A minibinder against an SOS-response transcriptional repressor

The starting design was an 84-residue minibinder that lay against an SOS-response transcriptional repressor, meeting a largely helical surface with its first helix and first strand. Everything here is an in silico prediction, with structures and binding outcomes alike computed rather than measured.

Target sequence: MDGTKIIKKLLLEKDINTVELAKRLGCGTANLYNKYKRNNFSLNELEEIAAAVGCNLEITFSDKQGN

Starting binder sequence: SEEEEARFYDALMDVADEAEELFGVDIDFAEDSLIVRQNGKTAYIYSYDLSKLYAESKDPKELVNFIARKMKENGFDIEVIILQ

Here is the predicted structure of the unmutated complex.
Amino acid sequence: MDGTKIIKKLLLEKDINTVELAKRLGCGTANLYNKYKRNNFSLNELEEIAAAVGCNLEITFSDKQGN
Amino acid sequence: SEEEEARFYDALMDVADEAEELFGVDIDFAEDSLIVRQNGKTAYIYSYDLSKLYAESKDPKELVNFIARKMKENGFDIEVIILQ
């Protein structure tokens, strides 16, 4: 699961560039690009991003096929 | 503009990844510079200089070459590669 790729796809769908996202999050542009480069988004950070672009973050786990 | 700034930073992220691979360094983005680290050595490359070069050339390879030259000027142990 590649958080940077997921966020970039979401921004494209919402027509929001990364500089605007940094403004909405209240963080520096360089800081956000560092997180992209390191691909080190926490779940809390992903929730903040979802809120900033007007969507919900849902995480589901499913069992492997079994009995 | 925000769009031009975003295009520059998108290109710069790709350039930083390539430079790390080519030169064996670690690069972070600071507010006004790239922070380049190798074996305890640290150098700063102003984002303004990279932005100006990118605006003139529109060529990511020129940014990689610029980083290589700055690293050599700062005494990094790298093989300088001039991309064409």
């Amino acid at each position: 699961m590649d958080g940077t790729k997921i966020i970039k796809k979401l921004l494209l769908e919402k027509d929001i560039n990364t500089v605007e996202l940094a403004k909405r999050l209240g963080c520096g542009t360089a800081n956000l690009y560092n997180k992209y480069k390191r691909n080190n988004f926490s779940l809390n950070e992903l929730e903040e991003i979802a809120a900033a672009v007007g969507c919900n973050l849902e995480i589901t786990f499913s069992d492997k096929q079994g009995n | 503009s925000e769009e031009e700034e975003a295009r520059f930073y998108d290109a710069l992220m790709d350039v930083a990844d390539e430079a790390e691979e080519l030169f064996g360094v670690d690069i972070d983005f600071a507010e006004d510079s790239l922070i380049v680290r190798q074996n305890g050595k640290t150098a700063y490359i102003y984002s303004y200089d990279l932005s100006k070069l990118y605006a003139e050339s529109k060529d990511p390879k020129e940014l990689v070459n610029f980083i290589a030259r700055k690293m050599k000027e700062n005494g990094f142990d790298i093989e300088v590669i001039i991309l064409q």

Along the binder's helix, E2 formed a salt bridge with target K23, while E5 and A6 rested on target V19 and N17. Binder Y9 lay against target T29 and Y33, D10 hydrogen-bonded to that tyrosine, and M13 leaned on target Y36 and K37. Binder D17 and E20 both paired with K37. From the strand, D26 and D28 paired with target R38, I27 and F29 made backbone hydrogen bonds, and the F29 ring covered target A30 and Y33. Each candidate was built on the best design so far, the template, and compared with it.

The first candidate changed Y to I at position 9 and F to K at position 29, which, from what the model says, likely diminished binding. It could not be placed reliably on the target. Both lost rings had flanked target Y33, and lysine brought charge to a nonpolar contact, but either change could have been responsible.

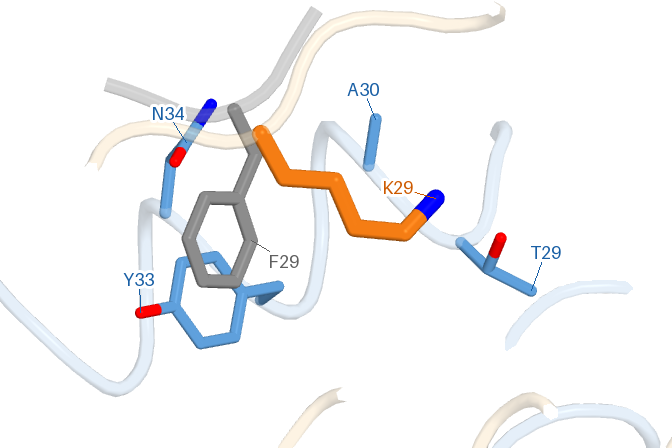
F to K at position 29 beside target T29, A30, Y33 and N34, with the old side chain gray, the new one orange and target residues blue. The close-ups each come from a single predicted structure, whose polar contacts are dashed; the text goes by what most predictions agree on, which may be fewer bonds.

Changing M to L at position 13 and D to M at position 17 was predicted to make a far better binder. L13 kept the contacts with target Y36 and K37 and added Y33. M17 gave up a salt bridge to lie against K37, whose long hydrocarbon stem can accept a nonpolar partner. Binder E20 now also nestled against K37, and E2 gained a hydrogen bond to target N17. Better nonpolar packing probably outweighed the lost charge pair, though neither change could be credited alone. This became the template.

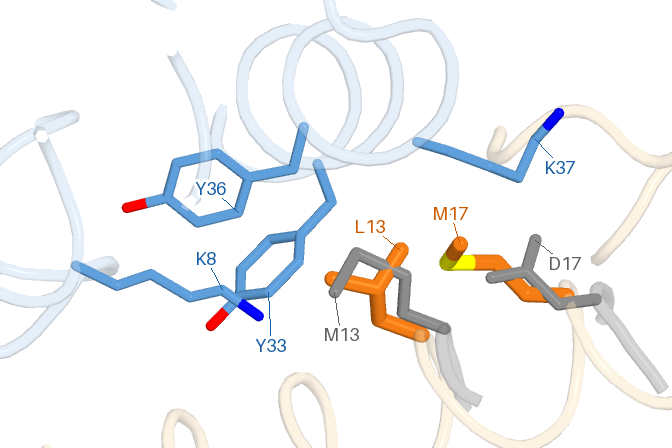
M to L at position 13 and D to M at position 17, with target K8, Y33, Y36 and K37.

With E to L at position 5, A to K at position 6 and Y to K at position 9, modelled recognition of the target was far poorer. No dependable binding mode emerged. The original residues had covered target N17, V19, T29 and Y33, and two long, charged lysines may have fitted badly on that uncharged patch.

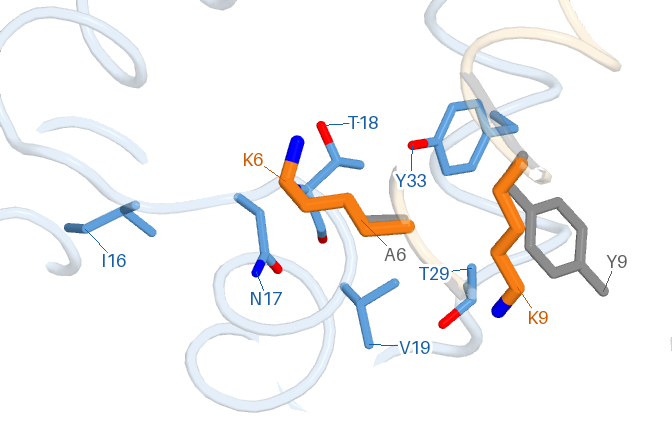
Y to K at position 9 and A to K at position 6, laid onto the template's pose, near target N17, V19, T29 and Y33.

Changing E to N at position 2 and F to M at position 29 was a large predicted loss for binding, leaving the binder's placement uncertain. Asparagine lacks the charge E2 had offered target K23, and flexible methionine lacks the flat face F29 had presented to target A30, Y33 and N34. Either could have mattered.

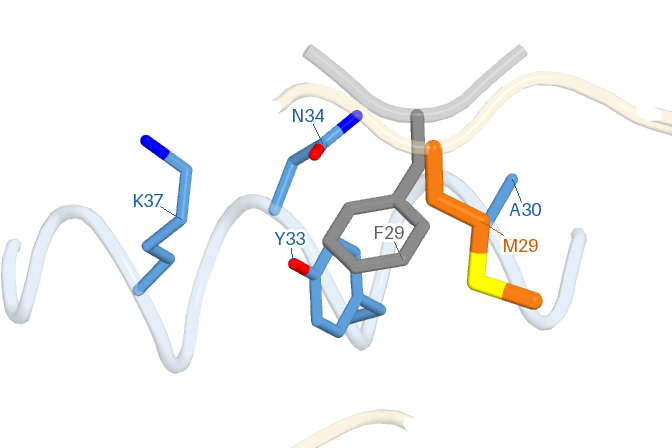
F to M at position 29, with target A30, Y33, N34 and K37.

According to the model, Y to F at position 9 with E to Y at position 20 likely weakened binding greatly. The model settled on no convincing complex. The first change removed only a hydroxyl near target T29 and Y33, whereas the second removed the charge that paired with target K37. I would suspect the second, but it was not tested alone.

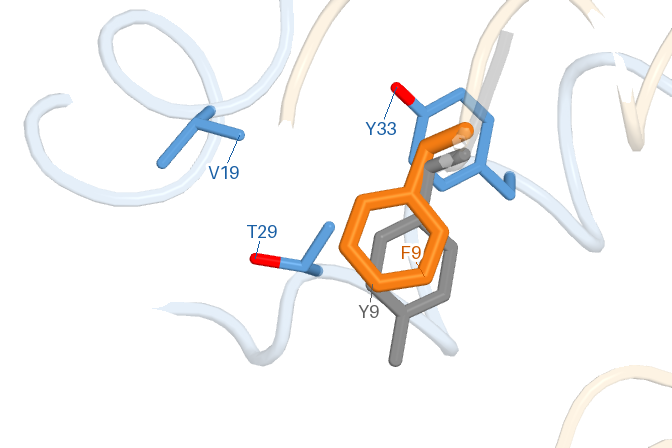
Y to F at position 9, with target V19, T29 and Y33.

A to I at position 6, Y to T at position 9 and D to I at position 26 were together predicted to leave a far poorer binder. There was no trustworthy arrangement to inspect. Isoleucine may have crowded target N17 and V19 where alanine had fitted, threonine offered target Y33 little surface, and position 26 could no longer pair with target R38.

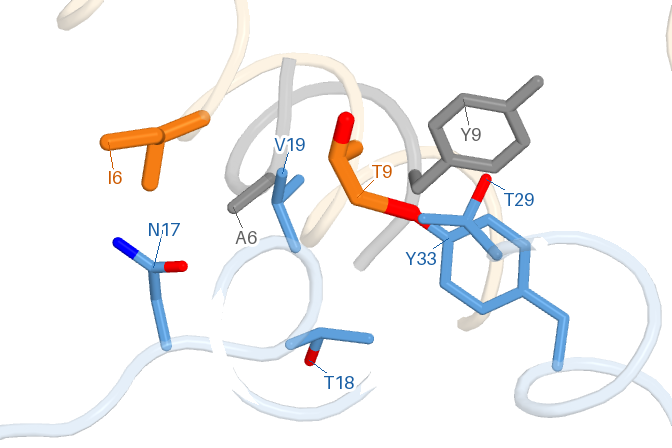
Y to T at position 9 and A to I at position 6, with target N17, T18, V19, T29 and Y33.

In the candidate with E to D at position 2, L to G at position 13 and D to G at position 28, computed recognition fell far below the template's. Its docking was unresolved. Aspartate shortened the reach toward target N17 and K23, while the glycines removed the side chains that had met target Y33, Y36, K37 and R38. They may also have loosened the binder's own fold.

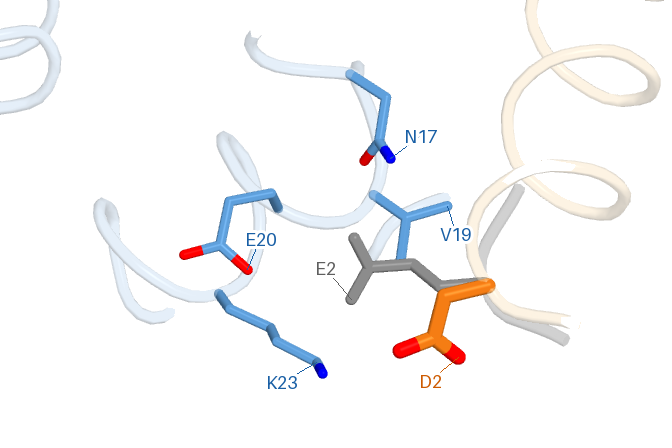
E to D at position 2, with target N17, V19, E20 and K23.

Changing E to S at position 2, L to K at position 13 and D to Y at position 28 came out as a heavy loss for predicted binding. Again the model found no reliable fit. Two acids that had paired with target K23 and R38 were gone, and the new lysine would have sat near target K37, plausibly repelling it.

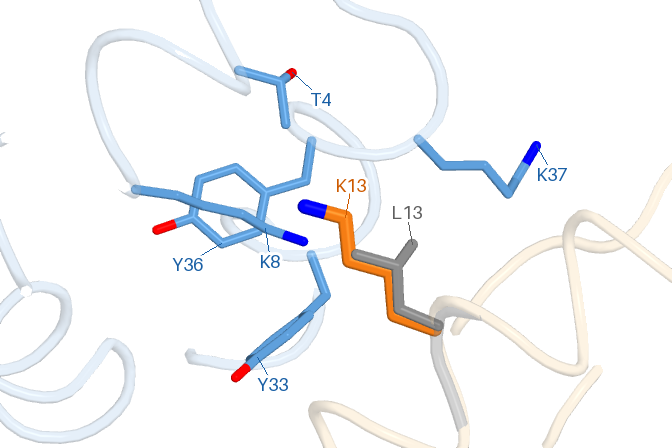
L to K at position 13, laid onto the template's pose, with target K8, Y33, Y36 and K37.

From what the model says, D to M at position 10 likely diminished binding sharply. This one change left the binder without a well-defined position. D10 had both touched and hydrogen-bonded to target Y33, and methionine is a poor substitute for a carboxylate as an acceptor. I infer that this site needed a polar partner, although the extra length may also have hurt.

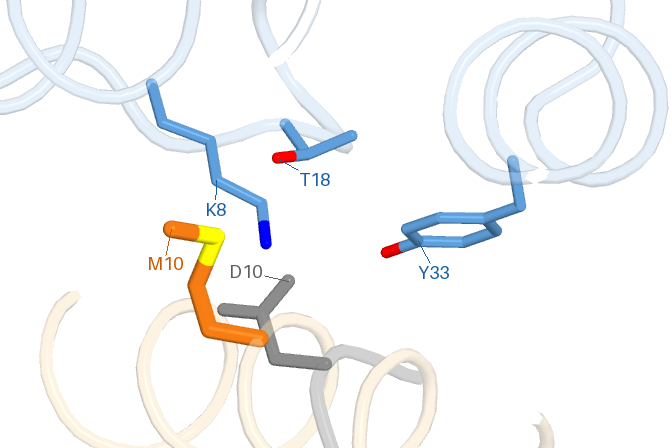
D to M at position 10, with target K8, T18 and Y33.

Y to L at position 9 was predicted to make a better binder. Leucine stayed against target Y33 and let go of T29, so the contacts alone did not explain the result. It may have fitted more comfortably than the ring, and it favors a helical backbone. L9 was carried into the new template.

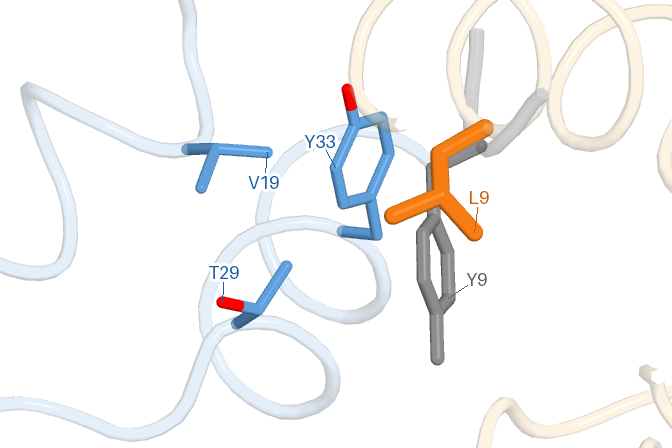
Y to L at position 9, with target V19, T29 and Y33.

With E to M at position 31, modelled recognition was about equal to the template's. Both side chains only grazed target A30 from a binder loop, so their chemistry probably mattered little. The template kept E31.

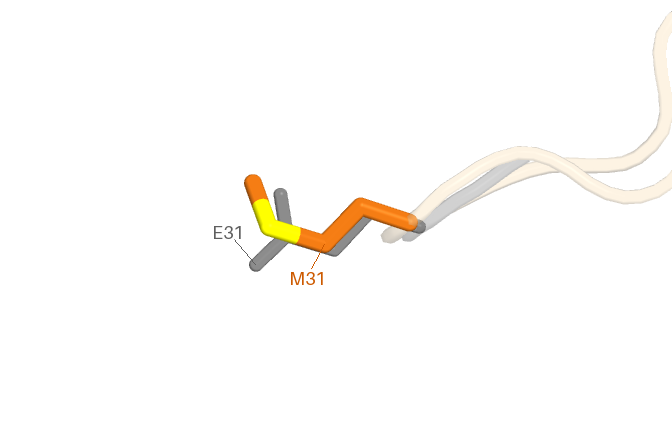
E to M at position 31, with no target residue close enough to be drawn.

Changing L to I at position 9 and A to E at position 30 was a large predicted loss, and no credible complex formed in the model. Isoleucine branches close to the backbone and might have suited the helix and target Y33 less well. Glutamate added bulk and charge where the binder's loop had just brushed target A30. The two effects could not be separated.

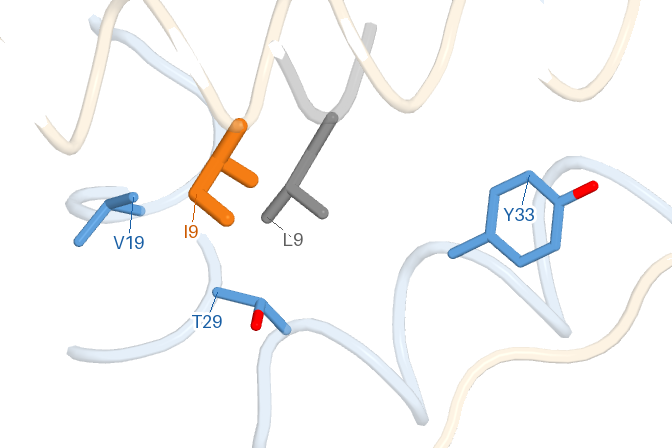
L to I at position 9, with target V19, T29 and Y33.

By the model's account, A to E at position 6, L to M at position 13 and D to E at position 28 likely reduced binding greatly. E6 kept target N17 but lost V19, M13 kept target Y33 and Y36 but lost K37, and E28 traded the salt bridge with target R38 for a glancing contact with N34. Binder E2 also lost its hydrogen bond to N17 and its contact with target E20, and E5 came away from V19. The larger residue at position 6 may have pushed that end of the helix outward.

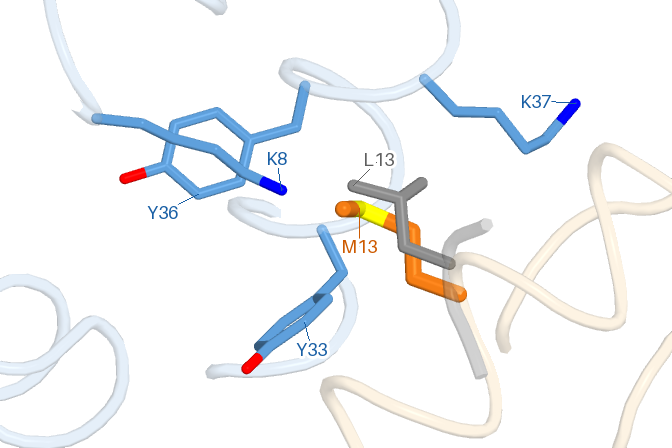
L to M at position 13, with target K8, Y33, Y36 and K37.

A to V at position 16, A to G at position 30 and D to N at position 32 were together predicted to leave a better binder. V16 just reached target K37, G30 skimmed target A30 as alanine had, and position 32 still had no lasting target contact. Elsewhere, binder D26 and D28 gained salt bridges to K37, while D10 lost its packing against target Y33 but kept the hydrogen bond. The altered loop may have let the strand settle differently, though no change was isolated. All three entered the template.

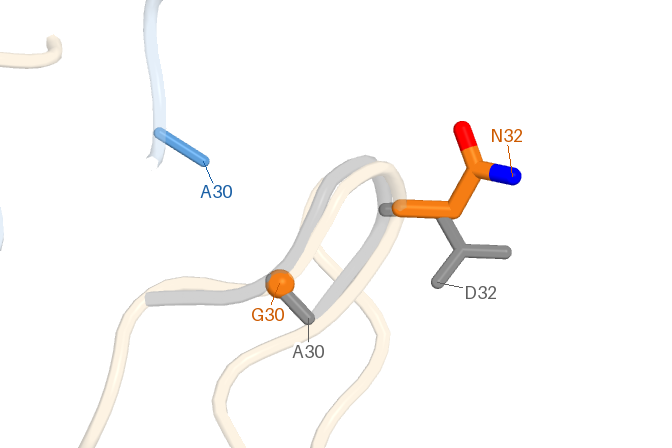
A to G at position 30 and D to N at position 32, with target A30.

With E to I at position 3, computed recognition roughly matched the template's. A hydrogen bond to target N17 gave way to a faint contact, suggesting that this bond near the helix tip contributed little. E3 was retained.

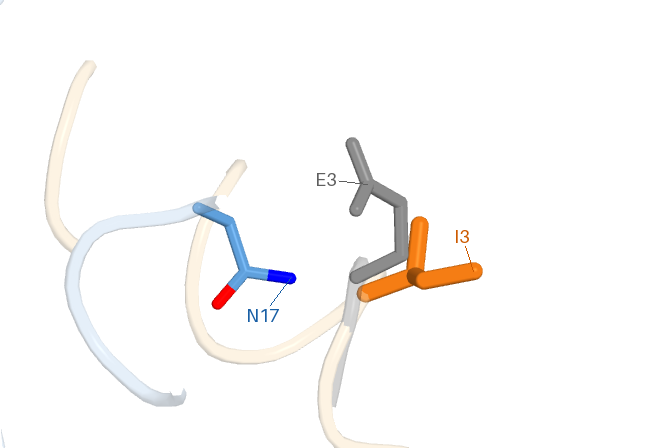
E to I at position 3, with target N17.

E to D at position 5 was predicted to be essentially binding-neutral. The shorter side chain scarcely reached target V19, where glutamate had rested, so that contact was probably dispensable. The template kept E5.

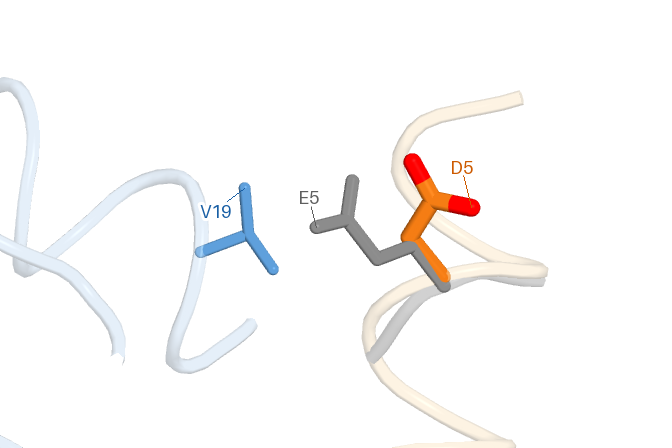
E to D at position 5, with target V19.

The best design overall carried L9, L13, V16, M17, G30 and N32. Its interface was modelled with confidence, and it was predicted to bind far better than the start.

Final binder sequence: SEEEEARFLDALLDVVMEAEELFGVDIDFGENSLIVRQNGKTAYIYSYDLSKLYAESKDPKELVNFIARKMKENGFDIEVIILQ

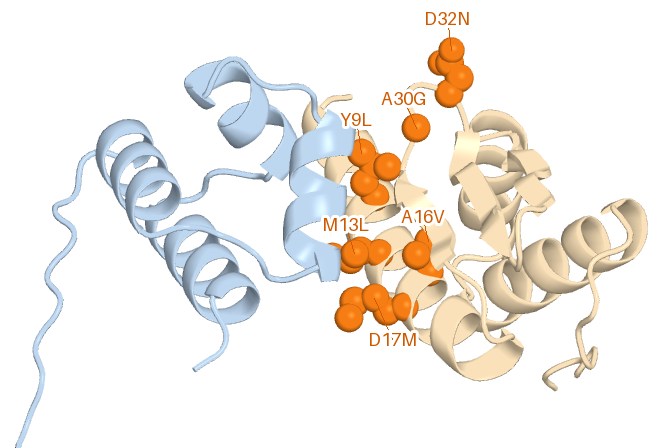
The final complex, with the target pale blue, the binder pale orange and the side chains that differ from the start as orange spheres.

For this target, the predictions favor a binder built around target Y33 and K37. Around Y33 they favor leucine at binder positions 9 and 13 and a hydrogen-bonding aspartate at 10, with F29 retained alongside. Positions 9 and 10 have the clearest evidence, since each was changed alone. Around K37 they favor nonpolar contact from L13 and M17, with binder acids E20, D26 and D28 meeting the charge and D28 also reaching target R38. The best design also kept its strand's backbone hydrogen bonds to target N34 and K37, E2 for target N17 and K23, and small residues at 6 and 30. Positions 3, 5 and 31 tolerated the changes tried.

The predictions argue most directly against methionine at position 10. On the weaker evidence of combined changes, they also discourage lysine at the nonpolar contacts, isoleucine or threonine at 9, bulk at 6 or 30, and removing the acids at 2, 20, 26 and 28.